Substitutions in a minibinder against UPF0311 protein GXP67_01665

The target was the bacterial UPF0311 protein GXP67_01665.

Target sequence: MAYKSPKLEFAFEATITLSHIYEIGETAYGKRRIIPITGGTFHGPAIKGIILPGGADYQLIRKDGVAELEAKYALQADDGTLIYIINKGLRHGPEQVMKRLAAGEEVDPKTYYFRTSPAFEVIPGPHDWLTRSVFIGEGIRRKDSVEVRFWQVV

Starting binder sequence: MRKPVQVLPDRDAGVRIEVYGDPPTLVVYDIKKGYKVIKEKKLKKKPGEDKNFATKIHKIIIEMRKRRQ

Backbone model:
Amino acid sequence: MAYKSPKLEFAFEATITLSHIYEIGETAYGKRRIIPITGGTFHGPAIKGIILPGGADYQLIRKDGVAELEAKYALQADDGTLIYIINKGLRHGPEQVMKRLAAGEEVDPKTYYFRTSPAFEVIPGPHDWLTRSVFIGEGIRRKDSVEVRFWQVV
Amino acid sequence: MRKPVQVLPDRDAGVRIEVYGDPPTLVVYDIKKGYKVIKEKKLKKKPGEDKNFATKIHKIIIEMRKRRQ
Repeated sequence: MAYKSPKLEFAFEATITLSHIYEIGETAYGKRRIIPITGGTFHGPAIKGIILPGGADYQLIRKDGVAELEAKYALQADDGTLIYIINKGLRHGPEQVMKRLAAGEEVDPKTYYFRTSPAFEVIPGPHDWLTRSVFIGEGIRRKDSVEVRFWQVV
Repeated sequence: MRKPVQVLPDRDAGVRIEVYGDPPTLVVYDIKKGYKVIKEKKLKKKPGEDKNFATKIHKIIIEMRKRRQ
């Protein structure tokens, strides 16, 4: 019997708004950037809501050019439930593509890699299915935001 | 020039909602018409203090999506 890949089911899509990047610079661990989150919205067939301000992406750019993403922030579902998310991921691509992204240019998302593995924390209730499955994220970098489509591995 | 404390966009509705903290204020901008102000509303609670805030935001977004159809 041939092995089949696991299936992905769409969970929700988020638009995460960002403010100005704080460039720490080259540290012993790599190039450190802190990218504050100012808000956003999300929606899907089973959940929708808003993204609360106060989180950030604690980004580390390695010497090989790979950006290690680690965004920590809160969601508020439309029933008022608060959800904590840690969205870790990788973003990389050809040097010229990454330079265009850094300059704020529109770049075809098929020309670079942007994938994440989020983890969620929420109280027991209608949204706790977020804590009982593995999810992956598919990201698109925009000028002032990041769009992430989250898929449930079923 | 005031800075929003929270930004809430929706591409399909064609809006950018900005929330200001002092005084607490919500402003809805029409992205498709040069960021023209559609609505401005004083808020009783600061962002994060209103457990119904997400519902209020999505009601605005749903209404605007219907108007775009």

Every structure and binding outcome here came from computation, and none was measured.

1. The first mutant changed L to P at position 8, in the binder's first strand, where leucine rested against target T41 and I50. Given this substitution, the mutant was expected to bind less well than the starting design, which remained the baseline. It could not be placed reliably on the target. Proline lacks a backbone NH and restricts the chain's shape, so it may have distorted the strand as well as removing leucine's contacts.

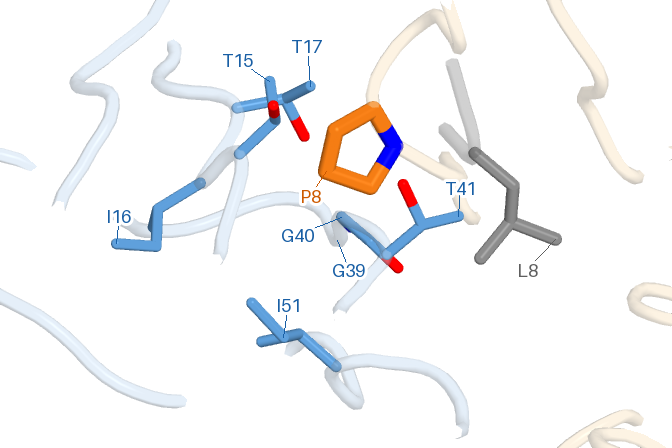
L to P at position 8, overlaid on the baseline pose, with the old side chain gray, the new one orange and target residues, including T17, G40 and T41, blue. Dashes in these pictures mark polar contacts in a single prediction; the text counts only contacts that most of the models share.

2. This mutant combined D to N at position 50 with I to L at position 57. Binder D50, in a loop, hydrogen-bonded through its backbone to target Q76, while binder I57, in the helix, touched target I50. The pair rendered the binder less potent in the prediction, and no dependable binding pose emerged. Both substitutions were chemically conservative, and their effects could not be separated.

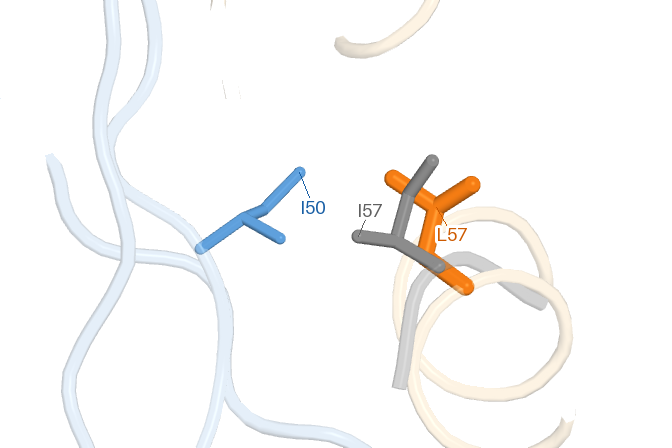
I to L at position 57, with target I50.

3. Next came A to V at position 54 and R to H at position 65, both in the helix. Binder A54 lay against target I50 and Q76, its backbone hydrogen-bonded to Q76, while binder R65 only grazed target H43. What the pair did, basically, was reduce predicted binding. The binder's placement became uncertain. Branched valine may have crowded the alanine site, though a contribution from position 65 could not be excluded.

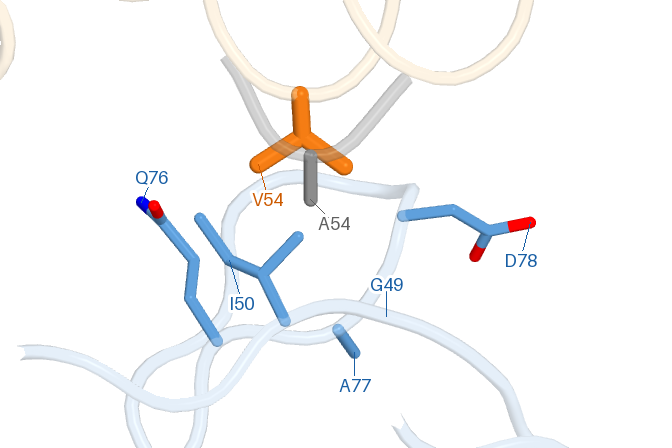
A to V at position 54, with target G49, I50 and Q76 to D78.

4. A to S at position 54 added a hydroxyl to the small side chain facing target I50 and Q76. With serine there, the mutant was expected to fall short of the baseline in binding. No trustworthy complex was obtained. A plausible reading was that the hydroxyl needed more room, or a more polar setting, than this spot offered.

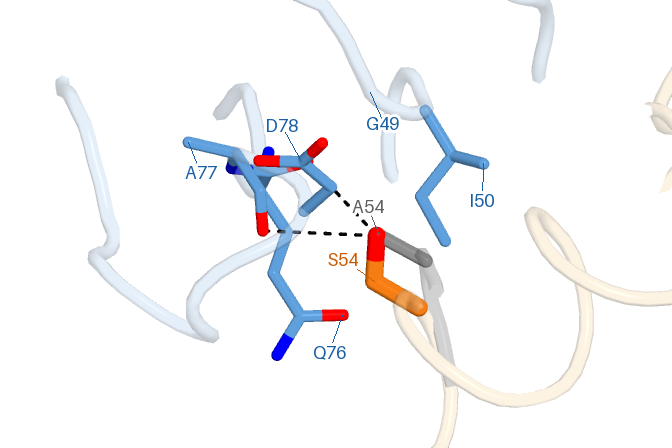
A to S at position 54, with target G49, I50 and Q76 to D78.

5. V to I at position 5 was paired with T to S at position 55. On the binder's first strand, V5 brushed target T38 and P53, and in its helix, T55 hydrogen-bonded to the backbone of target D78. These substitutions rendered the binder more potent in the model, and the mutant became the baseline. Binder I5 kept the same faint contacts, while S55 lost the hydrogen bond and only skimmed target D78. The contacts did not explain the gain, and neither substitution could be credited alone.

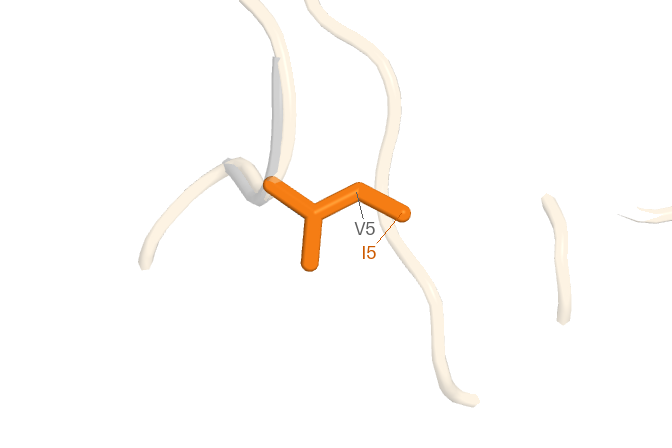
V to I at position 5, with no target residue near enough to be drawn.

6. This mutant carried V to E at position 7 and F to Y at position 53. Binder V7 touched target T17 and formed backbone-to-backbone hydrogen bonds with target T38 and G40, while binder F53 leaned on target I50. The basic effect was a large drop in predicted binding, and the baseline stayed. The pose was unresolved. Both substitutions put polar groups on nonpolar contact residues, and burying either could have been costly.

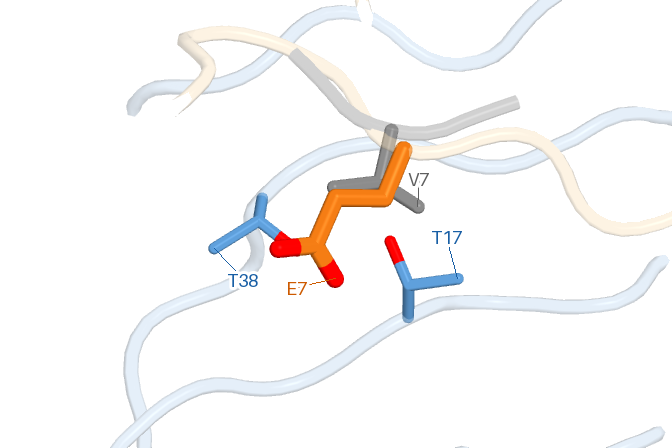
V to E at position 7, overlaid on the baseline pose, with target T17 and T38.

7. D to S at position 50 shortened and neutralized the binder loop residue whose backbone bonded to target Q76. Given this substitution, the mutant was expected to bind more weakly than the baseline. It had no reliable placement. Serine could in principle make the same backbone bond, so the loss hinted that aspartate's side chain mattered indirectly, perhaps by shaping the loop before the helix.

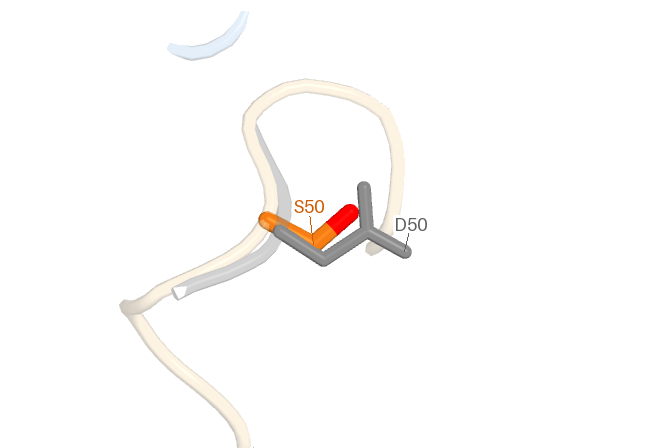
D to S at position 50, with no target residue near enough to be drawn.

8. D to E at position 50 kept the negative charge but lengthened the side chain, at the same backbone contact with target Q76. It rendered the binder far less potent by prediction. No credible pose remained to inspect. Charge alone was evidently insufficient, and the loop may have depended on aspartate's particular reach and geometry.

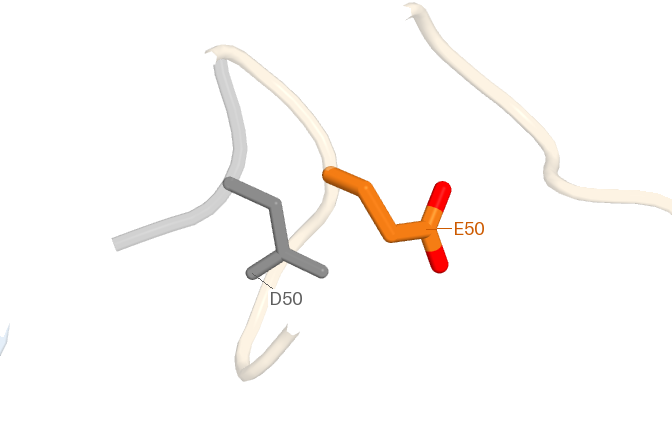
D to E at position 50, overlaid on the baseline pose, with no target residue near enough to be drawn.

9. A to M at position 54 introduced a long, flexible side chain. In the baseline, the alanine sat against target G49, I50 and Q76 and retained its backbone bond to Q76. What methionine did was reduce computed binding sharply. The complex could not be modelled with confidence. Although methionine often suits nonpolar contacts, it probably needed more space than lay between the helix and the target.

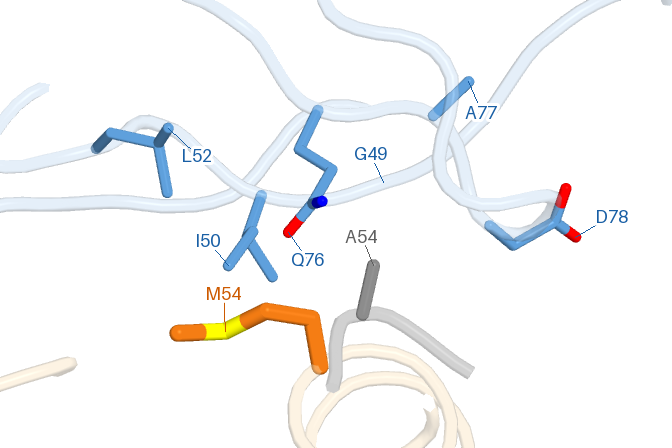
A to M at position 54, with target G49, I50, L52 and Q76 to D78.

10. L to E at position 8 came with A to G at position 54. Binder L8 covered target T41 and I50, and binder A54 met target G49, I50 and Q76. Given both substitutions, the mutant was expected to fall far short of the baseline. Its position on the target was undetermined. Glutamate may have brought charge against a nonpolar surface, while glycine removed a methyl group and may have loosened the helix. Either could have driven the loss.

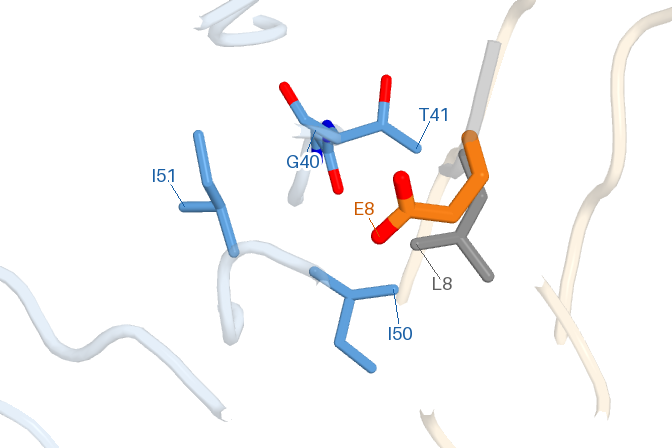
L to E at position 8, overlaid on the baseline pose, with target G40, T41, I50 and I51.

11. A to L at position 54 placed a larger aliphatic group where alanine met target G49, I50 and Q76. The substitution rendered the binder much less potent in the model. No convincing arrangement of the two proteins was found. Because leucine is both nonpolar and comfortable in helices, its size was the likeliest problem.

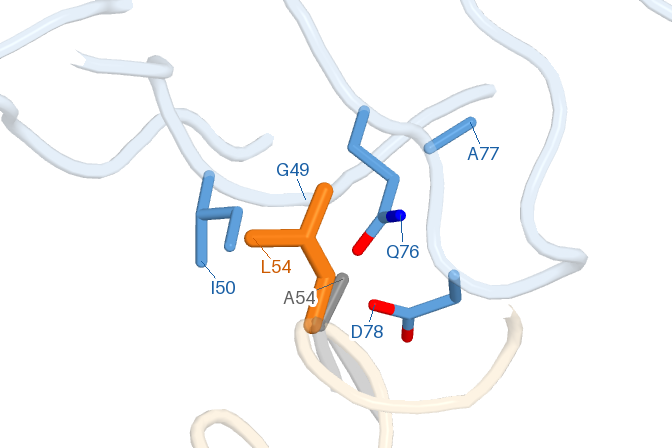
A to L at position 54, overlaid on the baseline pose, with target G49, I50 and Q76 to D78.

12. V to I at position 7 added a carbon to the binder strand residue that touched target T17 and paired its backbone with target T38 and G40. What this did, basically, was boost predicted binding, and the substitution joined the baseline. Isoleucine kept the same partners and hydrogen bonds. Like valine, it is beta-branched and suits a strand, so it may have preserved the pairing while filling the space beside target T17 more fully.

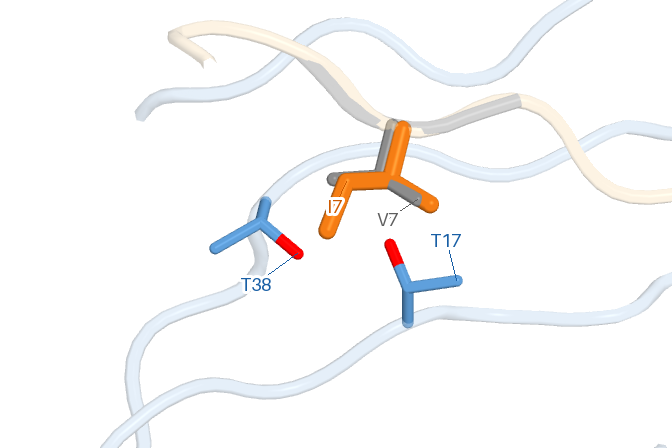
V to I at position 7, with target T17 and T38.

13. I to H at position 7 exchanged that isoleucine, which lay on target T17, for a polar ring. Given histidine, the mutant was expected to trail the baseline in binding, so isoleucine stayed. Binder H7 touched target T17 and T38 and kept the backbone bonds. Elsewhere, binder P9 lost contact with target T15, and binder H58 lost a hydrogen bond to the backbone of target F42. The ring may have shifted the binder enough to disturb other parts of the interface.

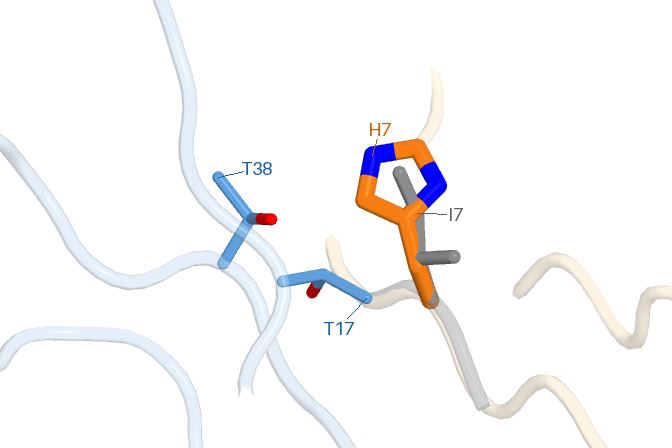
I to H at position 7, with target T17 and T38.

14. P to K at position 9 replaced a binder strand residue that nestled against target T15, T17 and G40 and hydrogen-bonded through its backbone to target T41. Lysine rendered the binder less potent by prediction and was not retained. It kept the T17 contact and T41 bond and formed a salt bridge with target D144, but no longer touched T15 or G40. Binder I7 and L8 gained contacts, while binder D50 lost its bond to target Q76. The new interactions apparently could not make up for proline's fit and rigidity.

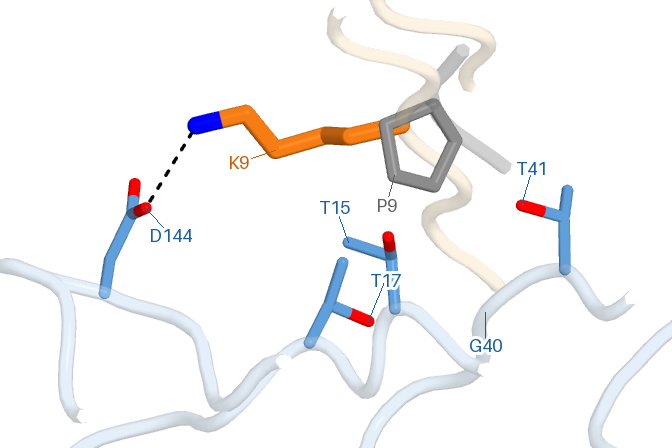
P to K at position 9, with target T15, T17, G40, T41 and D144.

15. A to F at position 54 put an aromatic ring where alanine adjoined target G49, I50 and Q76. In essence, it cut predicted binding severely. The model settled on no reliable pose. As with methionine and leucine, the result suggested that the helix approached the target too closely here to accommodate bulk.

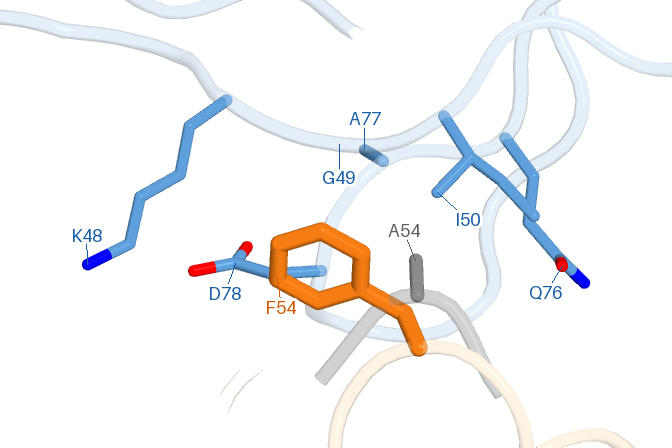
A to F at position 54, with target K48 to I50 and Q76 to D78.

16. I to V at position 61 removed a carbon from a binder helix residue in only marginal contact with target T41. Given this substitution, the mutant was expected to bind far more weakly than the baseline. Its placement was uncertain, and the slight original contact did not explain so large a loss. The isoleucine may have helped support the binder's own fold.

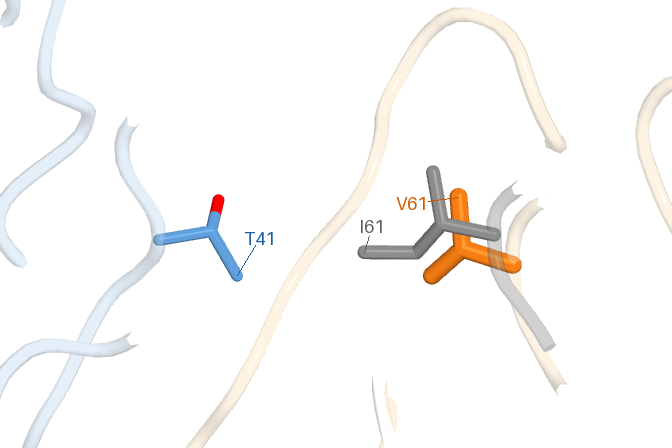
I to V at position 61, with target T41.

17. H to W at position 58 enlarged a binder helix residue that lay against target K48 and G49 and hydrogen-bonded to the backbones of target F42 and G49. Tryptophan rendered the binder far more potent in the prediction and was carried forward. It kept the K48 and G49 contacts and the G49 bond, gave up the F42 bond, and reached target H43. Its broad ring probably buried more surface while still offering an NH for hydrogen bonding.

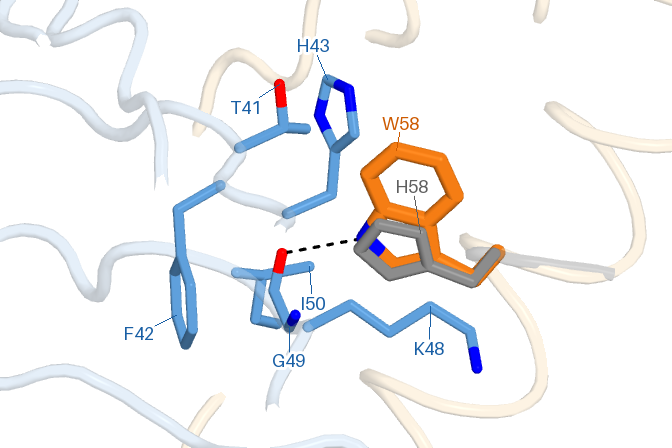
H to W at position 58, with target T41 to H43 and K48 to I50.

The best design overall combined V to I at position 5, V to I at position 7, T to S at position 55 and H to W at position 58. It was predicted to bind far better than the starting design, and its interface was modelled with confidence.

Final binder sequence: MRKPIQILPDRDAGVRIEVYGDPPTLVVYDIKKGYKVIKEKKLKKKPGEDKNFASKIWKIIIEMRKRRQ

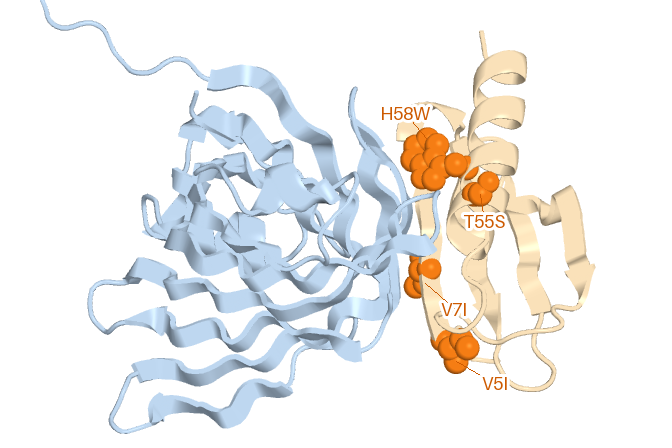
The whole final complex, with the target pale blue, the binder pale orange and the side chains that differ from the start as orange spheres.

The predictions favored a binder strand whose backbone paired with target T38 and G40 at binder position 7. Isoleucine did best there, against target T17, ahead of valine and histidine. Beside it, the favored binder kept Q6 bonded to the backbone of target I51, nonpolar L8 against target T41 and I50, and compact P9 against target T15, T17 and G40.

In the helix, the predictions favored nonpolar F53, A54 and I57 around target I50, with position 54 kept as small as alanine. Position 58 had room for bulk, and preferred a large aromatic hydrogen-bond donor spanning target H43, K48 and G49. Binder D50 and I61 were worth preserving, possibly for structural reasons. Binder I5 and S55, the latter resting on target D78 in the final model, were supported only as a pair.

The predictions argued against serine and especially large side chains at binder position 54, proline at 8, histidine at 7, lysine at 9, serine or glutamate at 50, and valine at 61. Glutamate at 7 or 8 also looked risky, although each was tried only alongside another substitution.